# Nanobody variants against a Planctomycetota acyltransferase domain

An arginine on one of the target's helices was the most distinctive residue of this site, a long, charged side chain with valine and alanines for neighbours. The target was a phospholipid/glycerol acyltransferase domain-containing protein from Planctomycetota, possibly a single domain of it. None of these binders was made or assayed, and all structures and binding effects are predictions.

Target sequence: MNAPRRAWYALLQQVARVLFVVVFGIRVYHRHRLPRRGGVLVVANHQSYLDPILAAVGMPRPYHPMARESLFRFAPFRWLIRSLYAFPVRRGRADVAAVREAMRRLKAGAVVLMFPEGTRTRDGSIRPLHGGPVAIAVRAAVPLVPMVIDGAFEAWPRTRPLPRPHTIRVACGRPVSAAQAAAGDPDDVMAGLRQQMLDLQAELRRMGAGAV

Starting nanobody: QVQLQESGGGLVQAGGSLRLSCAASERISNIFAMGWFRQGPGKEREFAAAIFPDVDTTYYADSVKGRFTISRDNDKNTVYLQMNSLKPDDTAVYYCAAVLNPYYTALRSRDYYKYWGQGTQVTVSS

Predicted structure:
């Protein structure tokens, strides 16, 4: 990543951070758990349209979002998200090109974010996760890091056209190394990651309940 | 279908080295993962090493890490296992295995490998 592009990303990240602190009171927890160097595959629950920005605010380093192909149709927006390392993926089918591109970026030392639920939640809960992210992480020889986004569903559920103020919390879980992931059954590895995410979500919700 | 043929086994003294070869009947760049398993006397077949031939990513069992090196030559459709600092406990029949299905990533479990070679005997004398 070249220096001007990093500066551009950092500028937009800081703008987003300030705005999200002001509007949503965003709180970030355990960000140190994300490795500072090397490729990392981050798996996060999906609550809202805000999630890619929330993930960016919650990370200590830039990440490369996998974004719906339809978002690349409008040229000014396409330019913006490509300048922030986004790459396209087709929803609802195996996308070999998107997997290959994710692999290339991970092996080059990038952070890639996946939402393994496949779609945004309808009720704020974390759905069962599939083993696909494990396959990518093992082939790329990179750790998996779970991330929980909580409060974003209440701020912008898929049933509303615009977001509303609500406290949002973002937390990183403990990394699973590629060696650990390769040693286990992919579904068991993802179930373990999901359990970490559920435990984190409960922790975050307890903080919210206590903050009345 | 993939046919796998191991070679390079034999008798070696402790501390010695051997290089096993596994020739595949088709391009190994089309094979999702290849691995080496071994079965010692009275034991179950256990994982030794694995490689993703298209990306050259490798994995090793703790018992062989640092002593064994898995590699590939896509032009020769062959995967190698270089075994150094051999111990009598390394005595086993060594099997080459392959996975074609890209959804199988439990590389250490023999149950996920669909295609197997006939095995080659490695004997390490004390």
């Amino acid at each position: 990543m070249n220096a001007p592009r990093r500066a551009w990303y950092a500028l937009l990240q800081q703008v987003a951070r300030v705005l999200f602190v002001v509007v949503f009171g965003i709180r970030v927890y355990h960000r140190h758990r994300l490795p500072r160097r090397g490729g990392v595959l981050v798996v996060a629950n999906h609550q809202s349209y805000l999630d890619p920005i929330l993930a960016a605010v919650g990370m200590p380093r830039p990440y490369h979002p996998m974004a719906r192909e339809s978002l690349f149709r409008f040229a000014p927006f396409r330019w913006l998200i490509r300048s922030l390392y986004a790459f396209p993926v087709r929803r609802g089918r195996a996308d070999v090109a998107a997997v290959r591109e994710a692999m290339r970026r991970l092996k080059a030392g990038a952070v890639v974010l996946m939402f393994p639920e496949g779609t945004r939640t309808r009720d704020g809960s974390i759905r069962p996760l599939h083993g696909g992210p494990v396959a990518i992480a093992v082939r790329a020889a990179v750790p998996l890091v779970p991330m929980v986004i909580d409060g974003a569903f209440e701020a912008w559920p898929r049933t509303r056209p615009l977001p509303r103020p609500h406290t949002i919390r973002v937390a990183c879980g403990r990394p699973v190394s590629a060696a650990q992931a390769a040693a286990g059954d992919p579904d068991d590895v993802m179930a373990g990651l999901r359990q970490q995410m559920l435990d984190l979500q409960a922790e975050l919700r307890r903080m919210g309940a206590g903050a009345v | 279908q993939v046919q796998l043929q191991e070679s390079g086994g034999g008798l070696v003294q402790a501390g010695g080295s051997l290089r096993l070869s596994c020739a595949a009947s088709e391009r190994i760049s089309n094979i999702f993962a290849m691995g080496w398993f071994r079965q010692g006397p009275g034991k179950e077949r256990e994982f030794a090493a694995a490689i993703f031939p298209d990306v050259d990513t490798t994995y090793y069992a703790d018992s062989v890490k640092g002593r064994f090196t898995i590699s590939r030559d896509n032009d020769k459709n062959t995967v190698y296992l270089q075994m150094n600092s051999l111990k009598p406990d390394d005595t086993a029949v060594y099997y080459c295995a392959a996975v074609l299905n890209p959804y199988y990533t439990a590389l250490r479990s023999r149950d996920y490998y669909k295609y197997w070679g006939q095995g080659t005997q490695v004997t390490v004398s004390s």

Numbering runs sequentially along each chain and follows no antibody scheme. At the start, that arginine, target Arg139, lay against binder Phe32 of the CDR1 loop and Phe52 and Thr57 of CDR2, and formed a salt bridge with binder Asp54. All replacements below are in the binder.

Variant 1. Phe32→Tyr + Phe52→Ile + Thr57→Leu changed three residues around target Arg139, of which Thr57 hydrogen-bonded to its backbone and to target Lys107. The variant ranked far worse than the start. No reliable pose emerged. Losing a ring and a hydroxyl may have disrupted the arginine's surroundings, but the effects could not be separated.

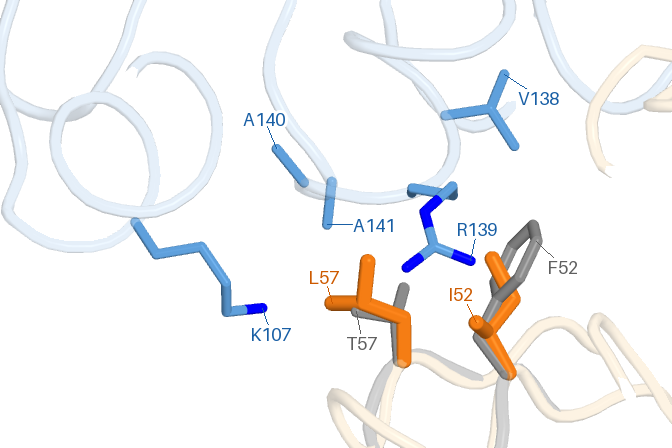
Thr57→Leu and Phe52→Ile laid onto the earlier pose near target Lys107 and Arg139, with old side chains gray, new ones orange and target residues blue. Each close-up shows one of several predicted models, with close polar atoms joined by dashes; a bond that most other predictions lack is treated as absent in the text.

Variant 2. In CDR3, Tyr104→Ser + Thr105→Val replaced a tyrosine without lasting contacts and a threonine resting on target Ala135. The pair was predicted to be beneficial and was carried forward. Ser104 grazed target Pro186, while Val105 met both Ala135 and Val138. Exchanging a hydroxyl for a methyl plausibly suited this nonpolar patch, although either replacement could have helped.

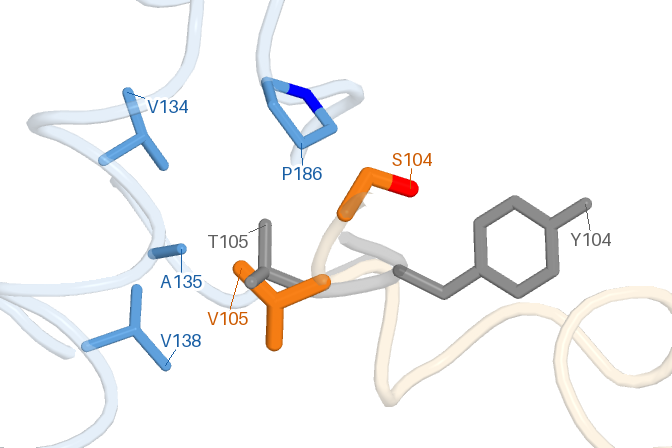
Thr105→Val and Tyr104→Ser beside target Ala135, Val138 and Pro186.

Variant 3. Phe32→Tyr + Leu107→Met altered a ring lying against target Arg139 and a CDR3 leucine brushing Val138 and Ala182. This was expected to be a weaker binder than variant 2. Tyr32 still met the arginine, and Met107 only grazed Ala182. Binder Val105 and Ala106 gained contact with target Pro186, but Val105 left Val138 and binder Tyr59 left target Ala178 and Ala179, perhaps a poor exchange.

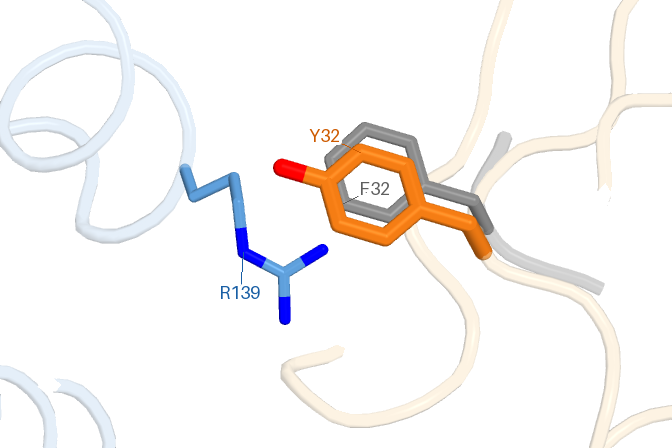
Phe32→Tyr beside target Arg139.

Variant 4. Phe52→Ser + Val55→Met changed CDR2, where the ring covered target Val138 and Arg139 and the valine skimmed Met103, Lys107 and Arg139. It ranked far lower than variant 2 and could not be placed with confidence. Serine probably offered too little surface to substitute for the ring, though the longer methionine may also have interfered.

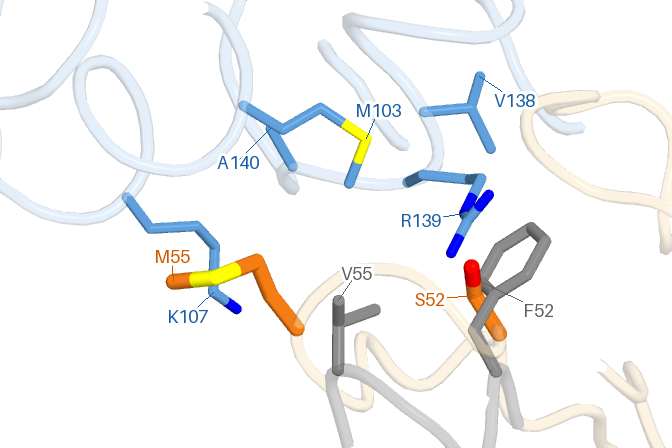
Phe52→Ser and Val55→Met laid onto the earlier pose near target Met103, Val138 and Arg139.

Variant 5. Phe52→Trp + Arg108→Tyr enlarged the ring on target Val138 and Arg139 and replaced a CDR3 residue resting on Ala183. The combination was predicted to be strongly deleterious relative to variant 2. With no dependable pose, crowding by tryptophan remained only one possible explanation.

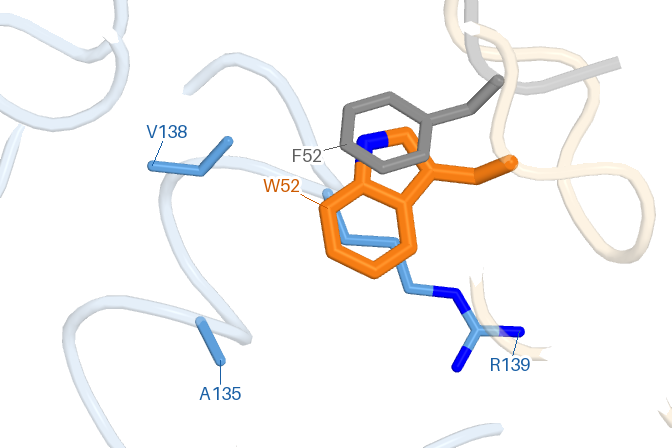
Phe52→Trp beside target Ala135, Val138 and Arg139.

Variant 6. Of the residues changed in Asn30→Ser + Ala106→Thr + Arg108→His, only Arg108 had a steady partner, target Ala183. The variant ranked higher than variant 2 and became the best design so far. His108 kept that contact, Ser30 in CDR1 made none, and Thr106 lightly met the target loop from Gly184 to Pro186. Reaching this loop may have helped, but such faint contacts explained little.

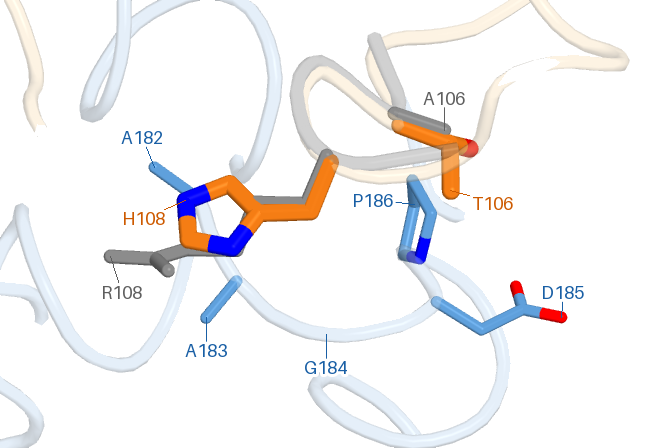
Arg108→His and Ala106→Thr beside target Ala182 through Pro186.

Variant 7. Phe32→Trp + Thr57→Val + Leu107→Arg replaced a ring on target Arg139, the threonine bonded to Lys107 and the Arg139 backbone, and the leucine near Val138 and Ala182. A much weaker binder than variant 6 was expected. The nanobody sat differently, with Trp32 on target Ala135 and Arg139, Arg107 grazing His130, and Val57 making only faint contacts. Valine resembles threonine in shape but lacks its hydroxyl, so lost hydrogen bonds may have contributed.

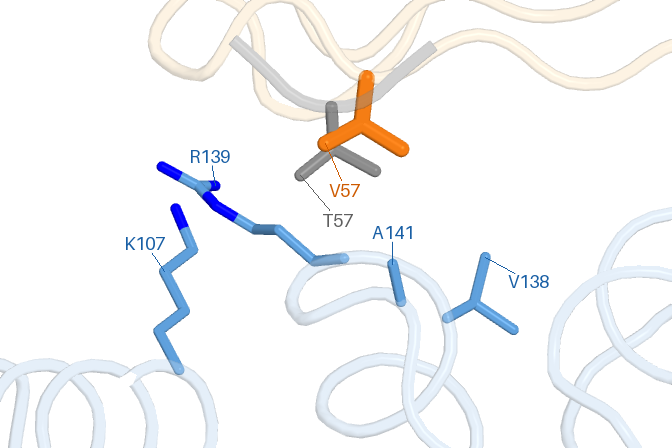
Thr57→Val beside target Lys107, Val138, Arg139 and Ala141.

Variant 8. Phe32→Trp + Tyr59→Arg changed the CDR1 ring on target Arg139 and a CDR2 tyrosine that hydrogen-bonded to the Val138 backbone while lying against Val138, Ala178, Ala179 and Ala182. Against variant 6, it ranked far worse. No trustworthy pose was found. A charged side chain probably suited this nonpolar patch poorly, though Trp32 could share the blame.

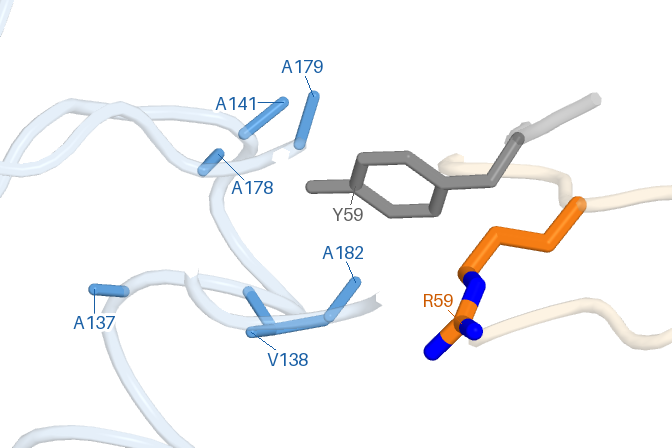
Tyr59→Arg beside target Val138, Ala178, Ala179 and Ala182.

Variant 9. Phe52→Leu + Tyr59→Trp + Leu107→Phe exchanged three neighbours of target Val138, the first also touching Arg139 and the others Ala182. The result ranked far below variant 6, and its placement was uncertain. All three new side chains were hydrophobic, suggesting that shape or the tyrosine's hydrogen bond mattered too.

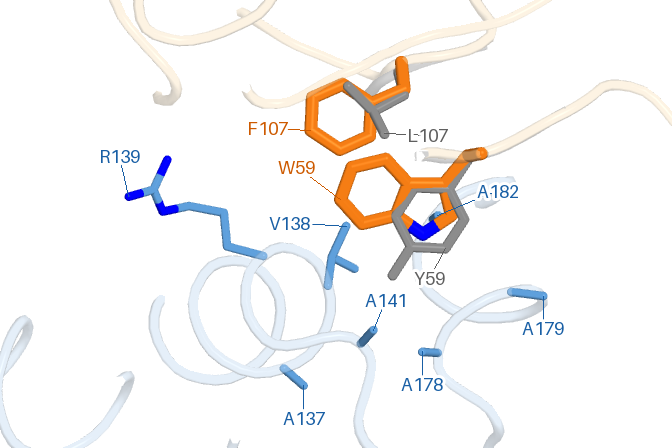
Tyr59→Trp and Leu107→Phe laid onto the earlier pose near target Val138, Ala178 and Ala182.

Variant 10. Tyr103→Ser + Thr106→Ser shortened two CDR3 residues, the first without a steady partner and the second skimming target Gly184 to Pro186. Expected to be a stronger binder than variant 6, it became the best design so far. Ser106 hydrogen-bonded to the backbones of target Ala182 and Ala183, lay against Gly184, and bonded to Asp185 through its own backbone. Binder Leu107 gained a backbone-to-backbone bond with Ala182 and binder Val55 settled against Arg139, while Val105 left Ala135 and Val138. Removing threonine's methyl may have let the loop approach more closely, though an indirect effect of the noncontacting Ser103 remained possible.

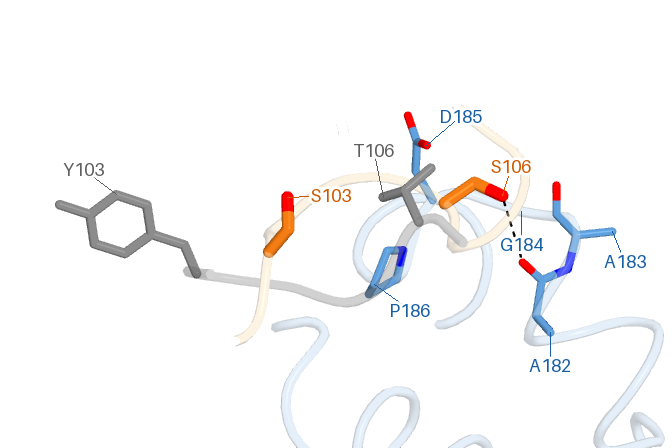
Thr106→Ser and Tyr103→Ser with target Ala182 through Pro186.

Variant 11. Phe52→Tyr + Tyr59→Trp altered the ring over target Val138 and Arg139 and the tyrosine bonded to the Val138 backbone. Relative to variant 10, the pair was predicted to be highly deleterious. Tyr52 kept the same partners. Trp59 added target Ala141 but lacked the hydrogen bond, and binder Leu107 lost its bond to Ala182. Extra bulk apparently could not compensate for those bonds.

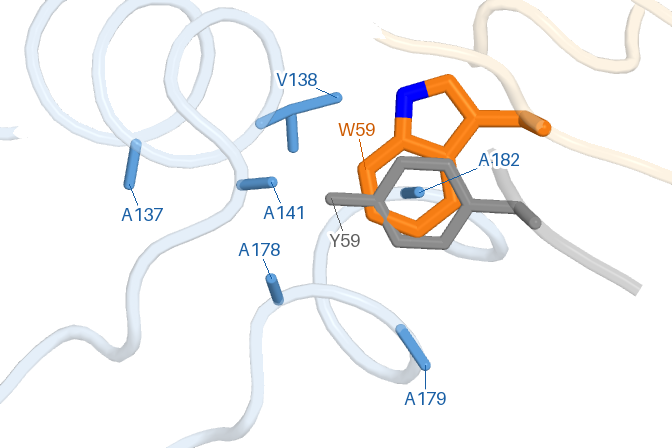
Tyr59→Trp beside target Val138, Ala141, Ala178, Ala179 and Ala182.

Variant 12. Asp54→Tyr + Tyr59→Arg + Val105→Lys replaced the salt-bridge partner of target Arg139, the tyrosine on Val138, and a valine brushing Asp185 and Pro186. It ranked much lower than variant 10, with no credible pose. Removing an acid and adding two positive charges probably worked against a site built around an arginine.

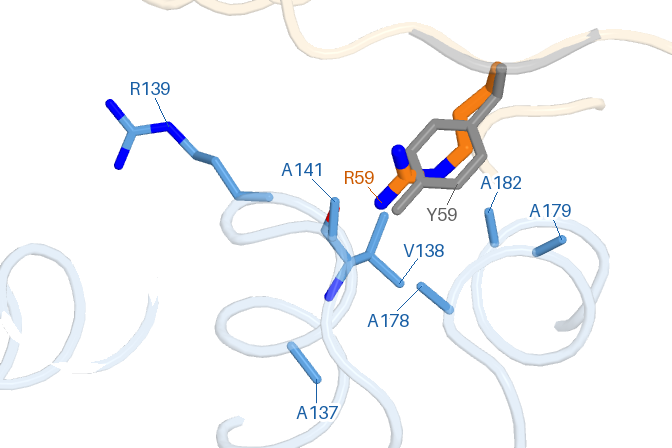
Tyr59→Arg laid onto the earlier pose near target Val138, Arg139 and Ala182.

Variant 13. Phe32→Leu + Phe52→Ile + Leu107→Met changed both rings on target Arg139 and the leucine whose backbone bonded to Ala182. This was expected to be a far weaker binder than variant 10. The pose changed, and all three new residues met target Ala135. Ile52 retained Val138 and Arg139, while Met107 reached Pro186. Branched side chains may cradle arginine's flat guanidinium group less well than rings do.

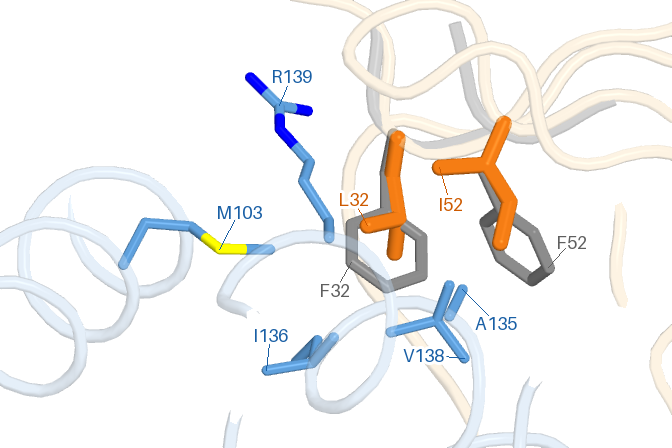
Phe52→Ile and Phe32→Leu near target Ala135, Val138 and Arg139, with the old binder laid onto the new pose.

Variant 14. Val105→His + Ser106→Gln enlarged the valine near target Asp185 and Pro186 and the serine bonded to Ala182, Ala183 and Asp185. The variant ranked worse than variant 10. His105 only grazed Pro186, Gln106 kept just the Gly184 contact, and binder Leu107 lost its backbone bond. The larger side chains probably held CDR3 away from the target backbone.

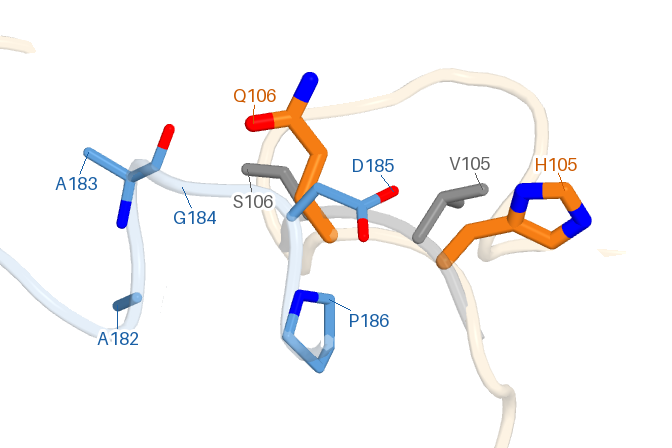
Ser106→Gln and Val105→His beside target Ala182 through Pro186.

Variant 15. Phe32→Tyr + Phe52→Tyr + Asp111→Ser added hydroxyls to both rings on target Arg139 and removed a CDR3 acid without steady contacts. The set was predicted to be neutral against variant 10 and was not kept. Both rings retained their partners, although binder Val55 lost Arg139. This apparent tolerance of tyrosine pointed toward Met107 and Trp59 as the liabilities in variants 3 and 11, without proving it.

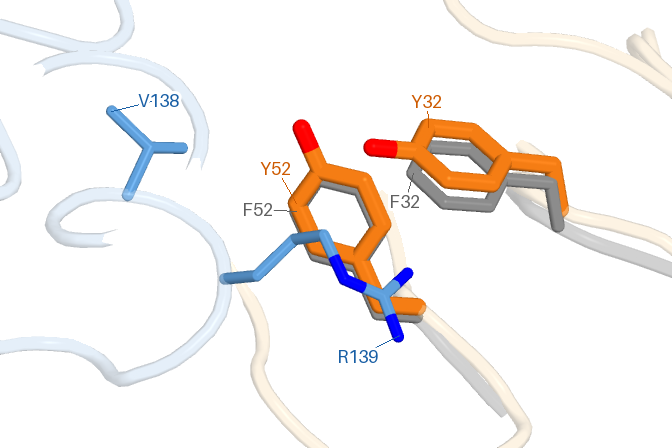
Phe52→Tyr and Phe32→Tyr beside target Val138 and Arg139.

Variant 10 was the best overall, carrying Asn30→Ser + Tyr103→Ser + Tyr104→Ser + Thr105→Val + Ala106→Ser + Arg108→His. It ranked far better than the start, and its interface was predicted with moderate confidence.

Final sequence: QVQLQESGGGLVQAGGSLRLSCAASERISSIFAMGWFRQGPGKEREFAAAIFPDVDTTYYADSVKGRFTISRDNDKNTVYLQMNSLKPDDTAVYYCAAVLNPSSVSLHSRDYYKYWGQGTQVTVSS

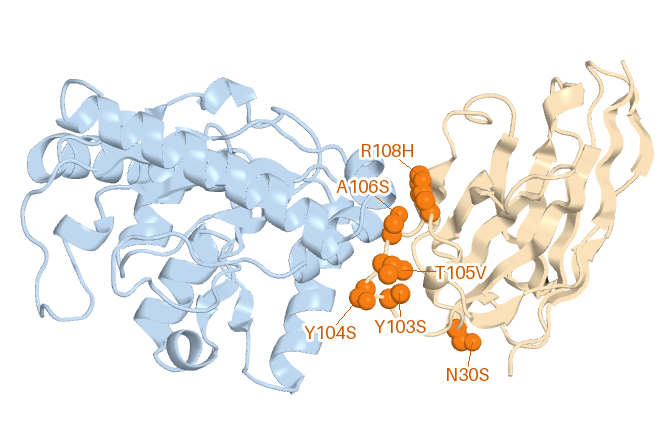
The final complex, with the target pale blue, the binder pale orange and side chains that differ from the start as orange spheres.

The predictions favored a binder that surrounded target Arg139 with phenylalanine, or perhaps tyrosine, at positions 32 and 52, aspartate at 54 for the salt bridge, and threonine at 57 for a hydrogen bond to the target backbone. They favored tyrosine at 59, covering the alanine-rich patch while bonding to target Val138. In CDR3, they favored a small serine at 106, which together with the Leu107 backbone bonded along target Ala182 to Asp185. Variants with nonaromatic residues or tryptophan at 32 or 52, aliphatic residues at 57, arginine or tryptophan at 59, or larger residues at both 105 and 106 all ranked lower. These looked best avoided, although each was tried only alongside other replacements.